How does a binder hold on to a surface rich in charged side chains? Polar groups are already well served by water, so each one buried needs a replacement partner, while nonpolar patches need a close fit. Here a nanobody faces that problem on archaeal 30S ribosomal protein S15. All structures and binding effects below are computed, not measured.

Target: MARWKTGKRPSKGRRPPAQPQKRIKKLNESRQVHFKYDLSRILSETDLEEGQKNSLTASLLVISTRRGIAEAKEYLKGKVEDGVIDESLYDKITSLLDRYSKWR

Starting nanobody: QVQLQESGGGLVQPGGSLRLSCAASGSDTRFNMMGWYRQDPGKGRELVALITRGGRIKYAGSVKGRFTISRDNAKNTVYLEMSSLKPEDTAVYYCNAERRRLGKPRQDFWGQGTQVTVSS

Backbone model:
């Protein structure tokens, strides 16, 4: 029994317009222990004082989990401009932040 | 344009004290490091003291324990408190500031110098 198609051709499926997503890259909290470990190895190769290493680690964890990776990088940029870290250390830590990040 | 203006030099007796100041003015005066160098007649400039914006300090061995460097980041000013001055401290003292920005060459700025003379 043949079925009639009497209407217009179906239009191709139309996705709703993508809503602007306010996603922010943040540190992946399930990988936070490994991030801390790798960060500690990076910092152990520097001449920073232990208090400075602890402060950097604590600040990076809070900023990257609560605000985002971009804000953590801006924090580190300020540390370069203030002479706390050099550009080589900046590059290493920002690469590590990117490795352990995820969209939220 | 950055300008560094030193003040506080002069003549002092051995054992005396002086306080040098250096104020930075101009555009983009956020310096990662400020400090003092000195130059004896006929010699090159030698480091006296450095201080980072974050507060890390380095002294030349010959002044450690006698000189104190500090900075006021809000005023873009670096200070050198010199005590227990010796004739060997006689020199022109130069203010230095270093500016770093990511991906840009390091820039150094120098003041014109201020004379410190330690003599009887």
């Amino acid at each position: 029994m043949a079925r009639w198609k009497t209407g217009k051709r179906p239009s191709k499926g139309r996705r709703p317009p993508a809503q602007p997503q306010k996603r922010i890259k943040k540190l992946n909290e399930s990988r936070q222990v490994h991030f801390k470990y790798d960060l500690s190895r990076i910092l152990s190769e520097t001449d920073l004082e232990e208090g400075q290493k602890n402060s950097l680690t604590a600040s990076l964890l809070v900023i990257s989990t609560r605000r985002g990776i971009a804000e953590a990088k801006e924090y580190l940029k300020g540390k370069v401009e203030d002479g706390v870290i050099d550009e080589s250390l900046y590059d290493k830590i920002t690469s590590l932040l990117d490795r352990y990040s995820k969209w939220r | 344009q950055v300008q560094l203006q030193e003040s506080g030099g002069g003549l002092v007796q051995p054992g005396g004290s002086l306080r040098l100041s250096c104020a930075a003015s101009g555009s983009d005066t956020r310096f990662n490091m400020m400090g003092w160098y000195r130059q004896d007649p006929g010699k090159g400039r030698e480091l006296v003291a450095l201080i980072t914006r974050g507060g890390r300090i380095k002294y030349a061995g010959s002044v450690k324990g006698r000189f104190t460097i500090s900075r006021d980041n809000a005023k873009n000013t670096v200070y050198l408190e010199m005590s227990s001055l010796k004739p060997e401290d006689t020199a022109v003292y130069y203010c230095n500031a270093e500016r770093r920005r990511l991906g840009k060459p390091r820039q150094d700025f120098w003041g014109q110098g201020t004379q410190v003379t330690v003599s009887s």

Numbering runs sequentially along each chain, not by an antibody scheme. Substitutions are always in the binder, and each design is compared with the incumbent, the best so far. The first incumbent has no reliably predicted binding position.

## Design 1

Problem: What does R56→H in CDR2 do to predicted affinity?

Solution: It reduces it. Histidine is shorter and mostly uncharged, but neither version docks convincingly, so contacts cannot explain the loss.

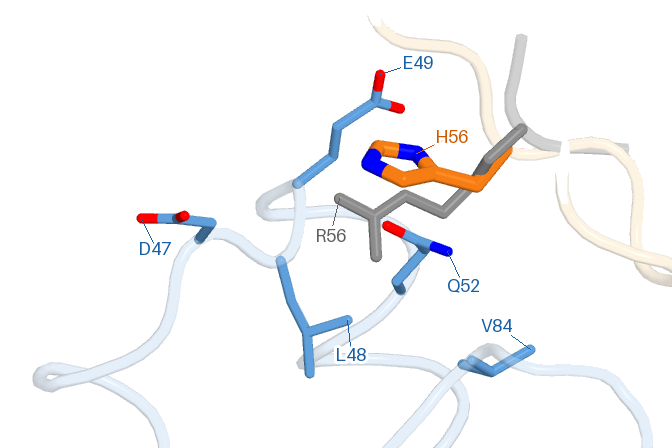
R56→H near target D47, E49 and Q52, with the old side chain gray, the new one orange and target residues blue. Here and below, any dashes link polar atoms that lie close in one sampled model; the text counts only contacts that most of the models share.

## Design 2

Problem: Will R30→K in CDR1 strengthen modelled binding?

Solution: No, it weakens it. The positive charge remains, and the placement is still too uncertain to interpret.

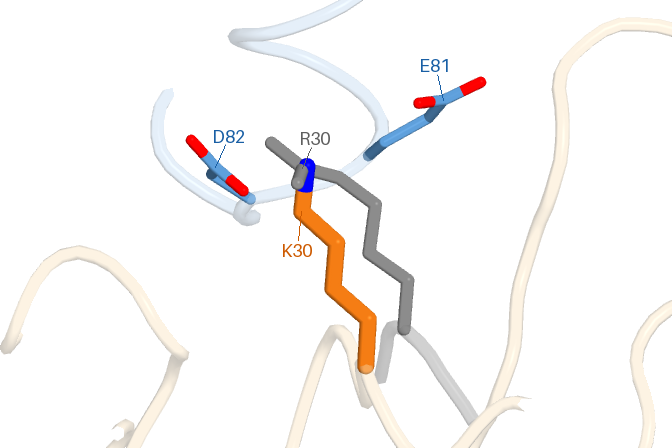
R30→K beside target E81 and D82.

## Design 3

Problem: Would T52→A/R53→Y/G54→N in CDR2 hurt the predicted grip?

Solution: Yes. The loop loses a hydroxyl, a charge and a flexible glycine together, with no dependable complex to show which matters.

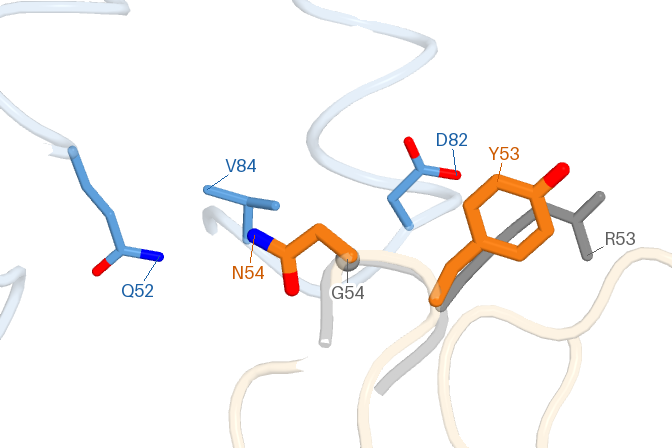
R53→Y/G54→N with target Q52, D82 and V84.

## Design 4

Problem: How does N32→R/R56→K/L102→N, spanning all three CDRs, affect computed affinity?

Solution: It lowers it. The added charge and polarity bring no settled binding position, and the starting sequence remains the incumbent.

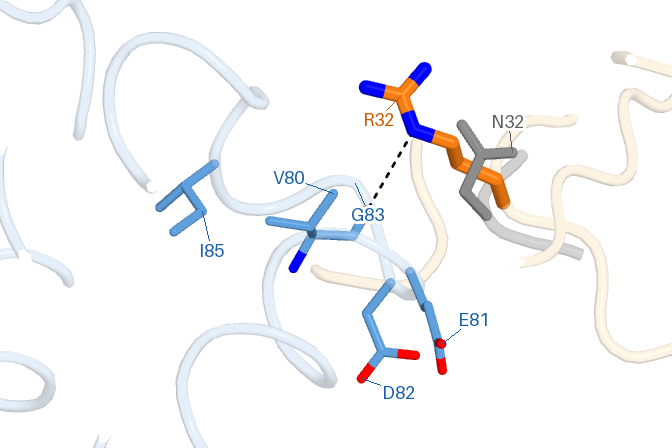
N32→R near target V80 to G83 and I85.

## Design 5

Problem: Will R100→W/L102→V in CDR3 let the binder engage more strongly in the model?

Solution: Yes, and both substitutions are kept. A credible complex appears, with W100 resting on target V80, G83, I85 and D86, and V102 against target Y90. A broad ring and a compact aliphatic group plausibly suit this partly nonpolar patch, though neither can be credited alone.

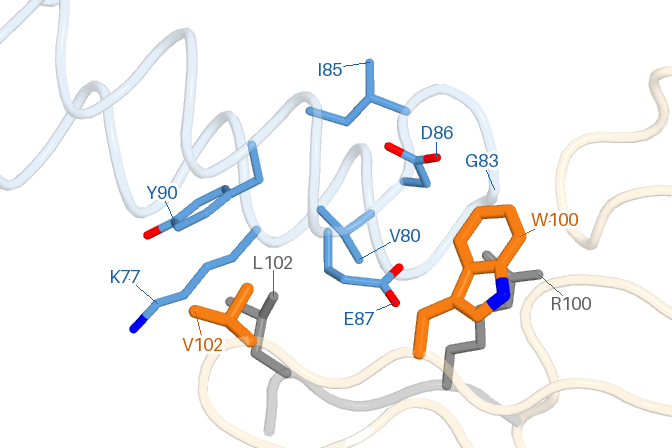
R100→W/L102→V among target V80, G83, I85, D86 and Y90.

## Design 6

Problem: Would R106→S in CDR3 loosen the predicted hold?

Solution: Yes, severely. R106 forms salt bridges with target D86 and E87. Serine has neither the charge nor the reach to replace them, which may explain why the binding position becomes uncertain.

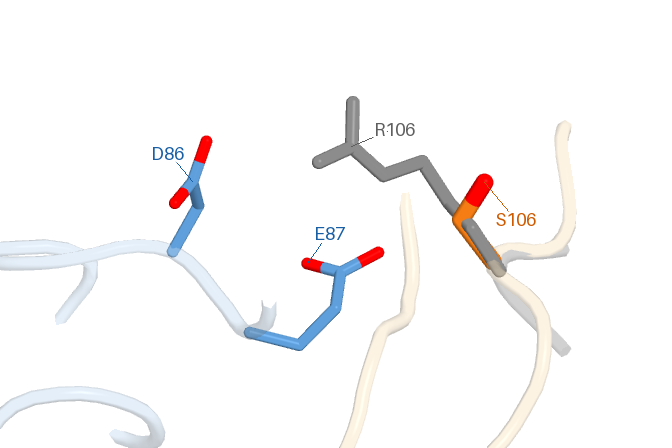
R106→S, overlaid on the incumbent's pose, with target D86 and E87.

## Design 7

Problem: What does T52→I in CDR2 do to expected affinity?

Solution: It cuts it sharply. T52 lies against target G83, whereas the isoleucine variant has no reliable placement. Extra bulk and the missing hydroxyl may both fit poorly against exposed backbone.

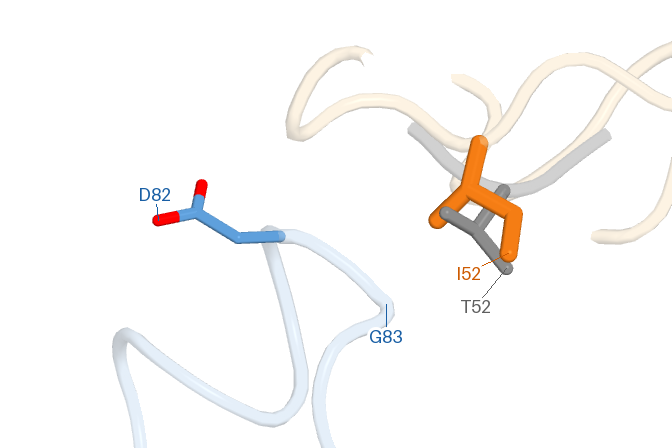
T52→I beside target D82 and G83.

## Design 8

Problem: Will G54→R in CDR2 tighten predicted binding?

Solution: No, it becomes far weaker, and docking is no longer dependable. The backbone of G54 hydrogen-bonds to that of target D82. A large side chain may prevent this close approach, however attractive its charge.

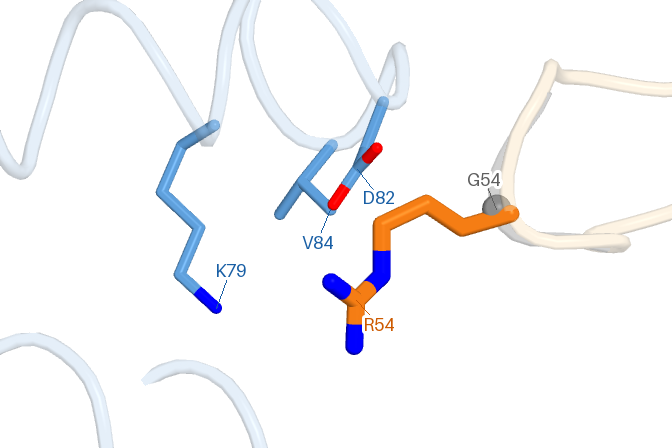
G54→R, overlaid on the incumbent's pose, with target K79, D82 and V84.

## Design 9

Problem: Would R30→T/R53→K/R56→G hurt the modelled grip?

Solution: Yes. In the incumbent, R30 pairs with target E81, R53 leans on E81 and D82, and R56 touches Q52. Replacing all three arginines leaves no trustworthy complex, and their shares of the loss cannot be separated.

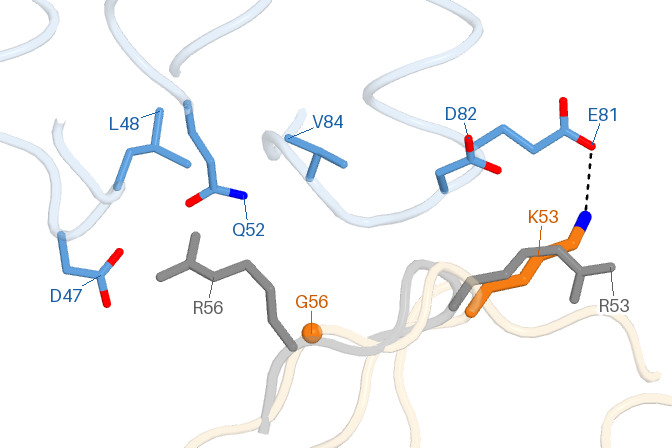
R53→K/R56→G with target D47, Q52, E81 and D82.

## Design 10

Problem: How does Q107→T in CDR3 change predicted affinity?

Solution: It raises it, and T107 joins the incumbent. Neither residue touches the target consistently, so contacts do not explain the gain. An effect on loop shape is possible.

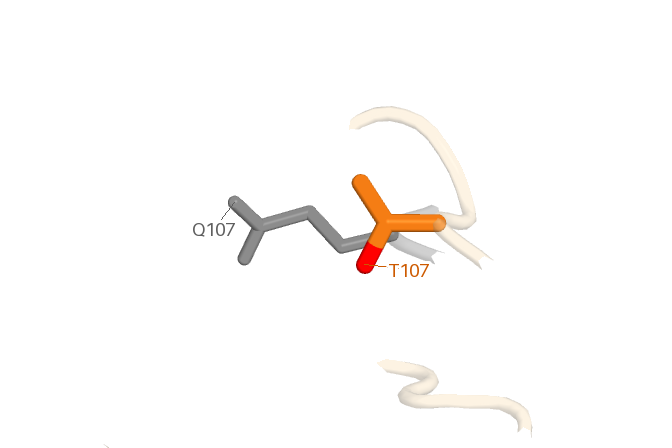
Q107→T, with no target residue close enough to draw.

## Design 11

Problem: Will N32→Y/R56→L/R101→K strengthen computed binding?

Solution: No, it falls steeply and the placement becomes unreliable. N32 and R56 hydrogen-bond to the backbone of target V80 and D47 respectively, while R101 only grazes E87. Leucine's side chain cannot donate such a bond and tyrosine may crowd its site, but neither is tested alone.

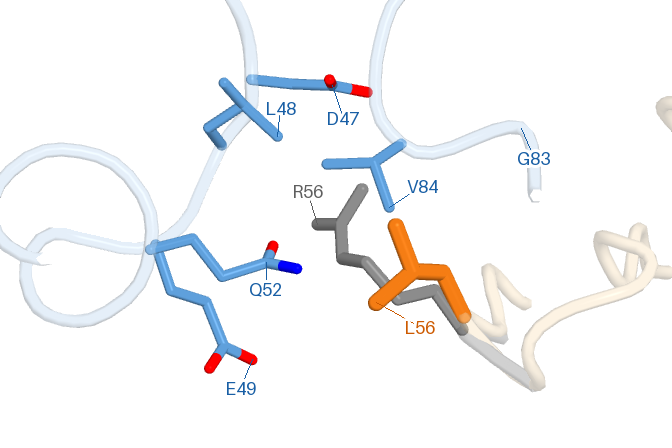
R56→L, overlaid on the incumbent's pose, near target D47, L48 and Q52.

## Design 12

Problem: Would R56→K alone hurt the predicted hold?

Solution: Yes. Lysine keeps the hydrogen bond to target D47's backbone and adds a salt bridge to D47, but loses the packing on Q52. Arginine's flat, broad tip seems to offer more than charge.

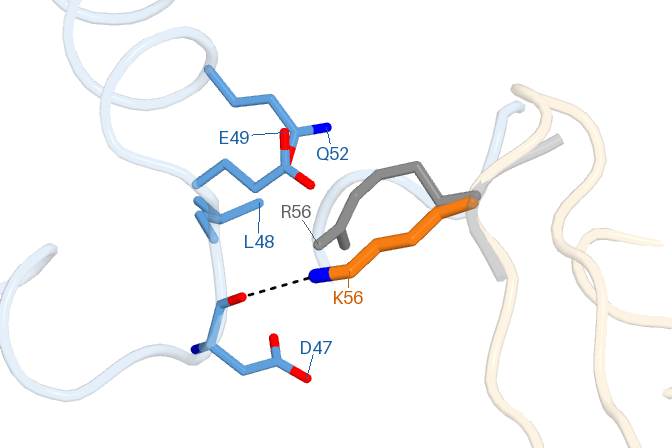
R56→K with target D47, L48, E49 and Q52.

## Design 13

Problem: What does G54→L/R106→L do to modelled affinity?

Solution: It reduces it greatly, leaving no convincing complex. Leucine cannot reproduce R106's salt bridges to target D86 and E87, and may obstruct G54's approach to D82. The result agrees with designs 6 and 8.

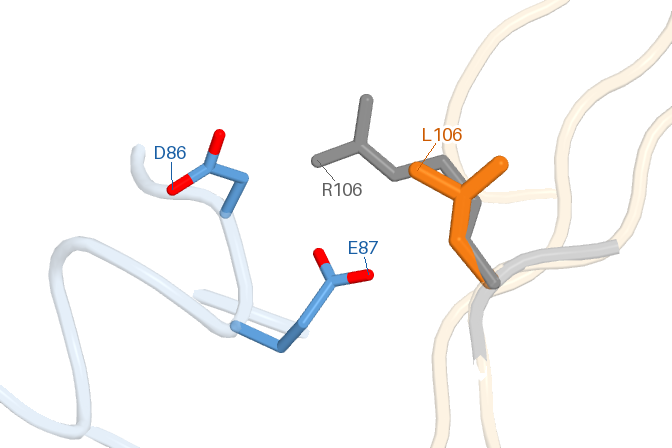
R106→L, overlaid on the incumbent's pose, with target D86 and E87.

## Design 14

Problem: Will T52→K make predicted binding stronger?

Solution: No, weaker. Lysine still lies against target G83 and even gains a hydrogen bond to its backbone. The contacts do not account for the loss, though confining a long, charged side chain may be costly.

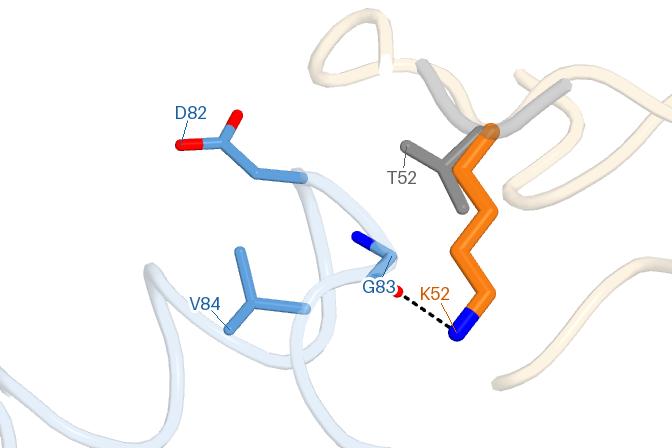
T52→K near target D82, G83 and V84.

## Design 15

Problem: Would N32→S in CDR1 hurt the computed grip?

Solution: No, it improves it, and S32 is kept. The hydrogen bond moves from the backbone of target V80 to that of E81. Binder R30 switches its salt bridge from E81 to D82, and binder T52 and R56 gain bonds to the backbone of G83 and V84, while W100 loses contact with I85 and D86. The smaller side chain seems to let the loops resettle.

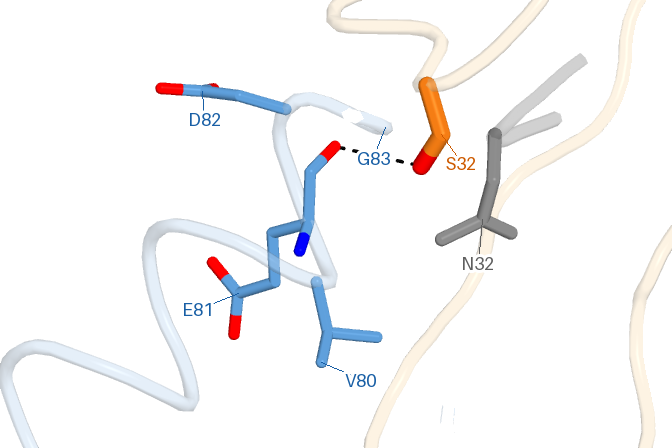
N32→S beside target V80, E81, D82 and G83.

## Design 16

Problem: How does R30→Y/T52→N/E98→Q affect predicted affinity?

Solution: It raises it, and all three carry forward. Y30 trades a salt bridge for packing on target E81 and a hydrogen bond to D82. N52 preserves threonine's contacts with G83. Q98 in CDR3 makes no lasting contact, though it removes a negative charge from a binder facing an acidic site.

Elsewhere, binder R56 moves from target V84 to D47, W100 regains I85, and G54 loses its backbone bond to D82. No single substitution can claim the gain.

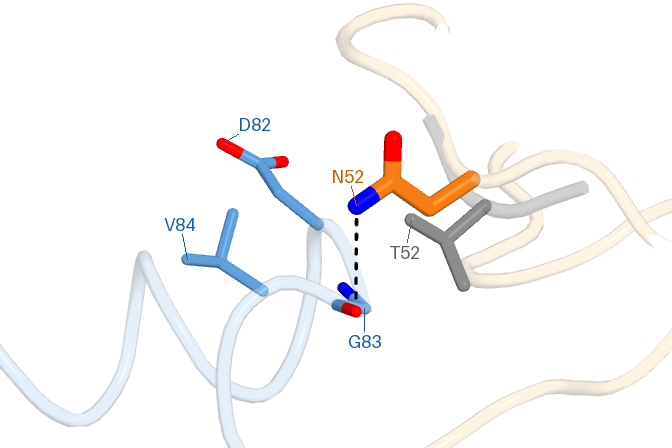
T52→N with target D82, G83 and V84.

## Design 17

Problem: Will M33→Q/K104→R strengthen modelled binding?

Solution: No, it is much weaker. Before and after, position 33 in CDR1 only brushes target G83, and position 104 in CDR3 only brushes E87, so contacts offer no explanation.

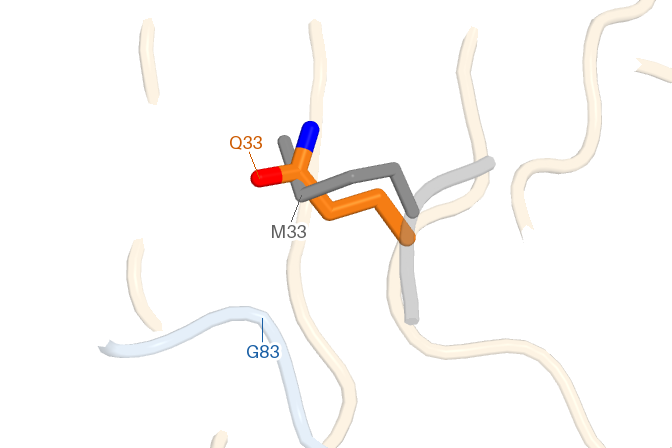
M33→Q near target G83.

## Design 18

Problem: Would F31→N/R53→S/R56→E hurt the predicted hold?

Solution: Yes, badly. Position 31 loses its light touch on target E81, and S53 bonds to D82's backbone without arginine's packing. E56 hydrogen-bonds to Q52 but gives up the salt bridge, backbone bond and packing around D47 and L48. Charge repulsion probably contributes, and a new bond from binder Y30 to E81's backbone does not compensate.

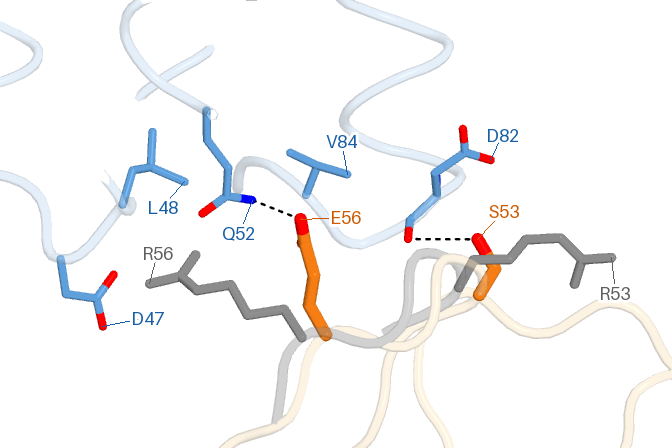
R53→S/R56→E with target D47, L48, Q52 and D82.

## Design 19

Problem: What does M33→Q alone do to expected affinity?

Solution: It reduces it greatly, and the placement turns uncertain. This substitution could therefore account for the loss in design 17. Since M33 hardly meets target G83, it may instead support the binder's own loops.

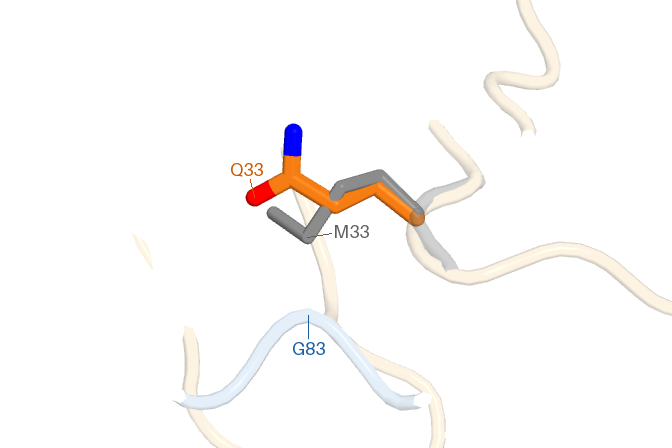
M33→Q, overlaid on the incumbent's pose, near target G83.

## What the target wants

The best overall is design 16, with a confidently modelled interface and far better predicted binding than the start. It carries R30→Y/N32→S/T52→N/E98→Q/R100→W/L102→V/Q107→T.

Final sequence: QVQLQESGGGLVQPGGSLRLSCAASGSDTYFSMMGWYRQDPGKGRELVALINRGGRIKYAGSVKGRFTISRDNAKNTVYLEMSSLKPEDTAVYYCNAQRWRVGKPRTDFWGQGTQVTVSS

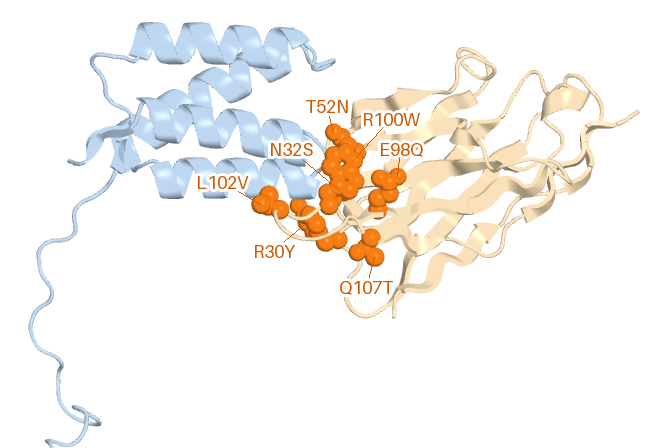
The final complex, with the target pale blue, the binder pale orange and substituted side chains as orange spheres.

The predictions favor nonpolar packing bordered by well-placed polar groups. In CDR3, aromatic W100 covers target V80, G83, I85 and D86, compact V102 meets K77, V80 and Y90, and G103's backbone bonds to E87.

Along target E81 to G83, they favor small hydrogen-bonding side chains, as in binder S32 and N52, supported by Y30's ring and hydroxyl and by R53's packing and backbone bond at D82. Arginine is preferred at binder position 56, facing target D47 and L48. R106 is also worth keeping, although its earlier salt bridges are not among the final design's main contacts.

The predictions argue against bulk at binder position 54, isoleucine or lysine at 52, glutamine at 33 and, less cleanly, negative charge at 56. Simply adding positive charge does not reliably improve modelled binding to this acidic site, because each side chain also has to fit.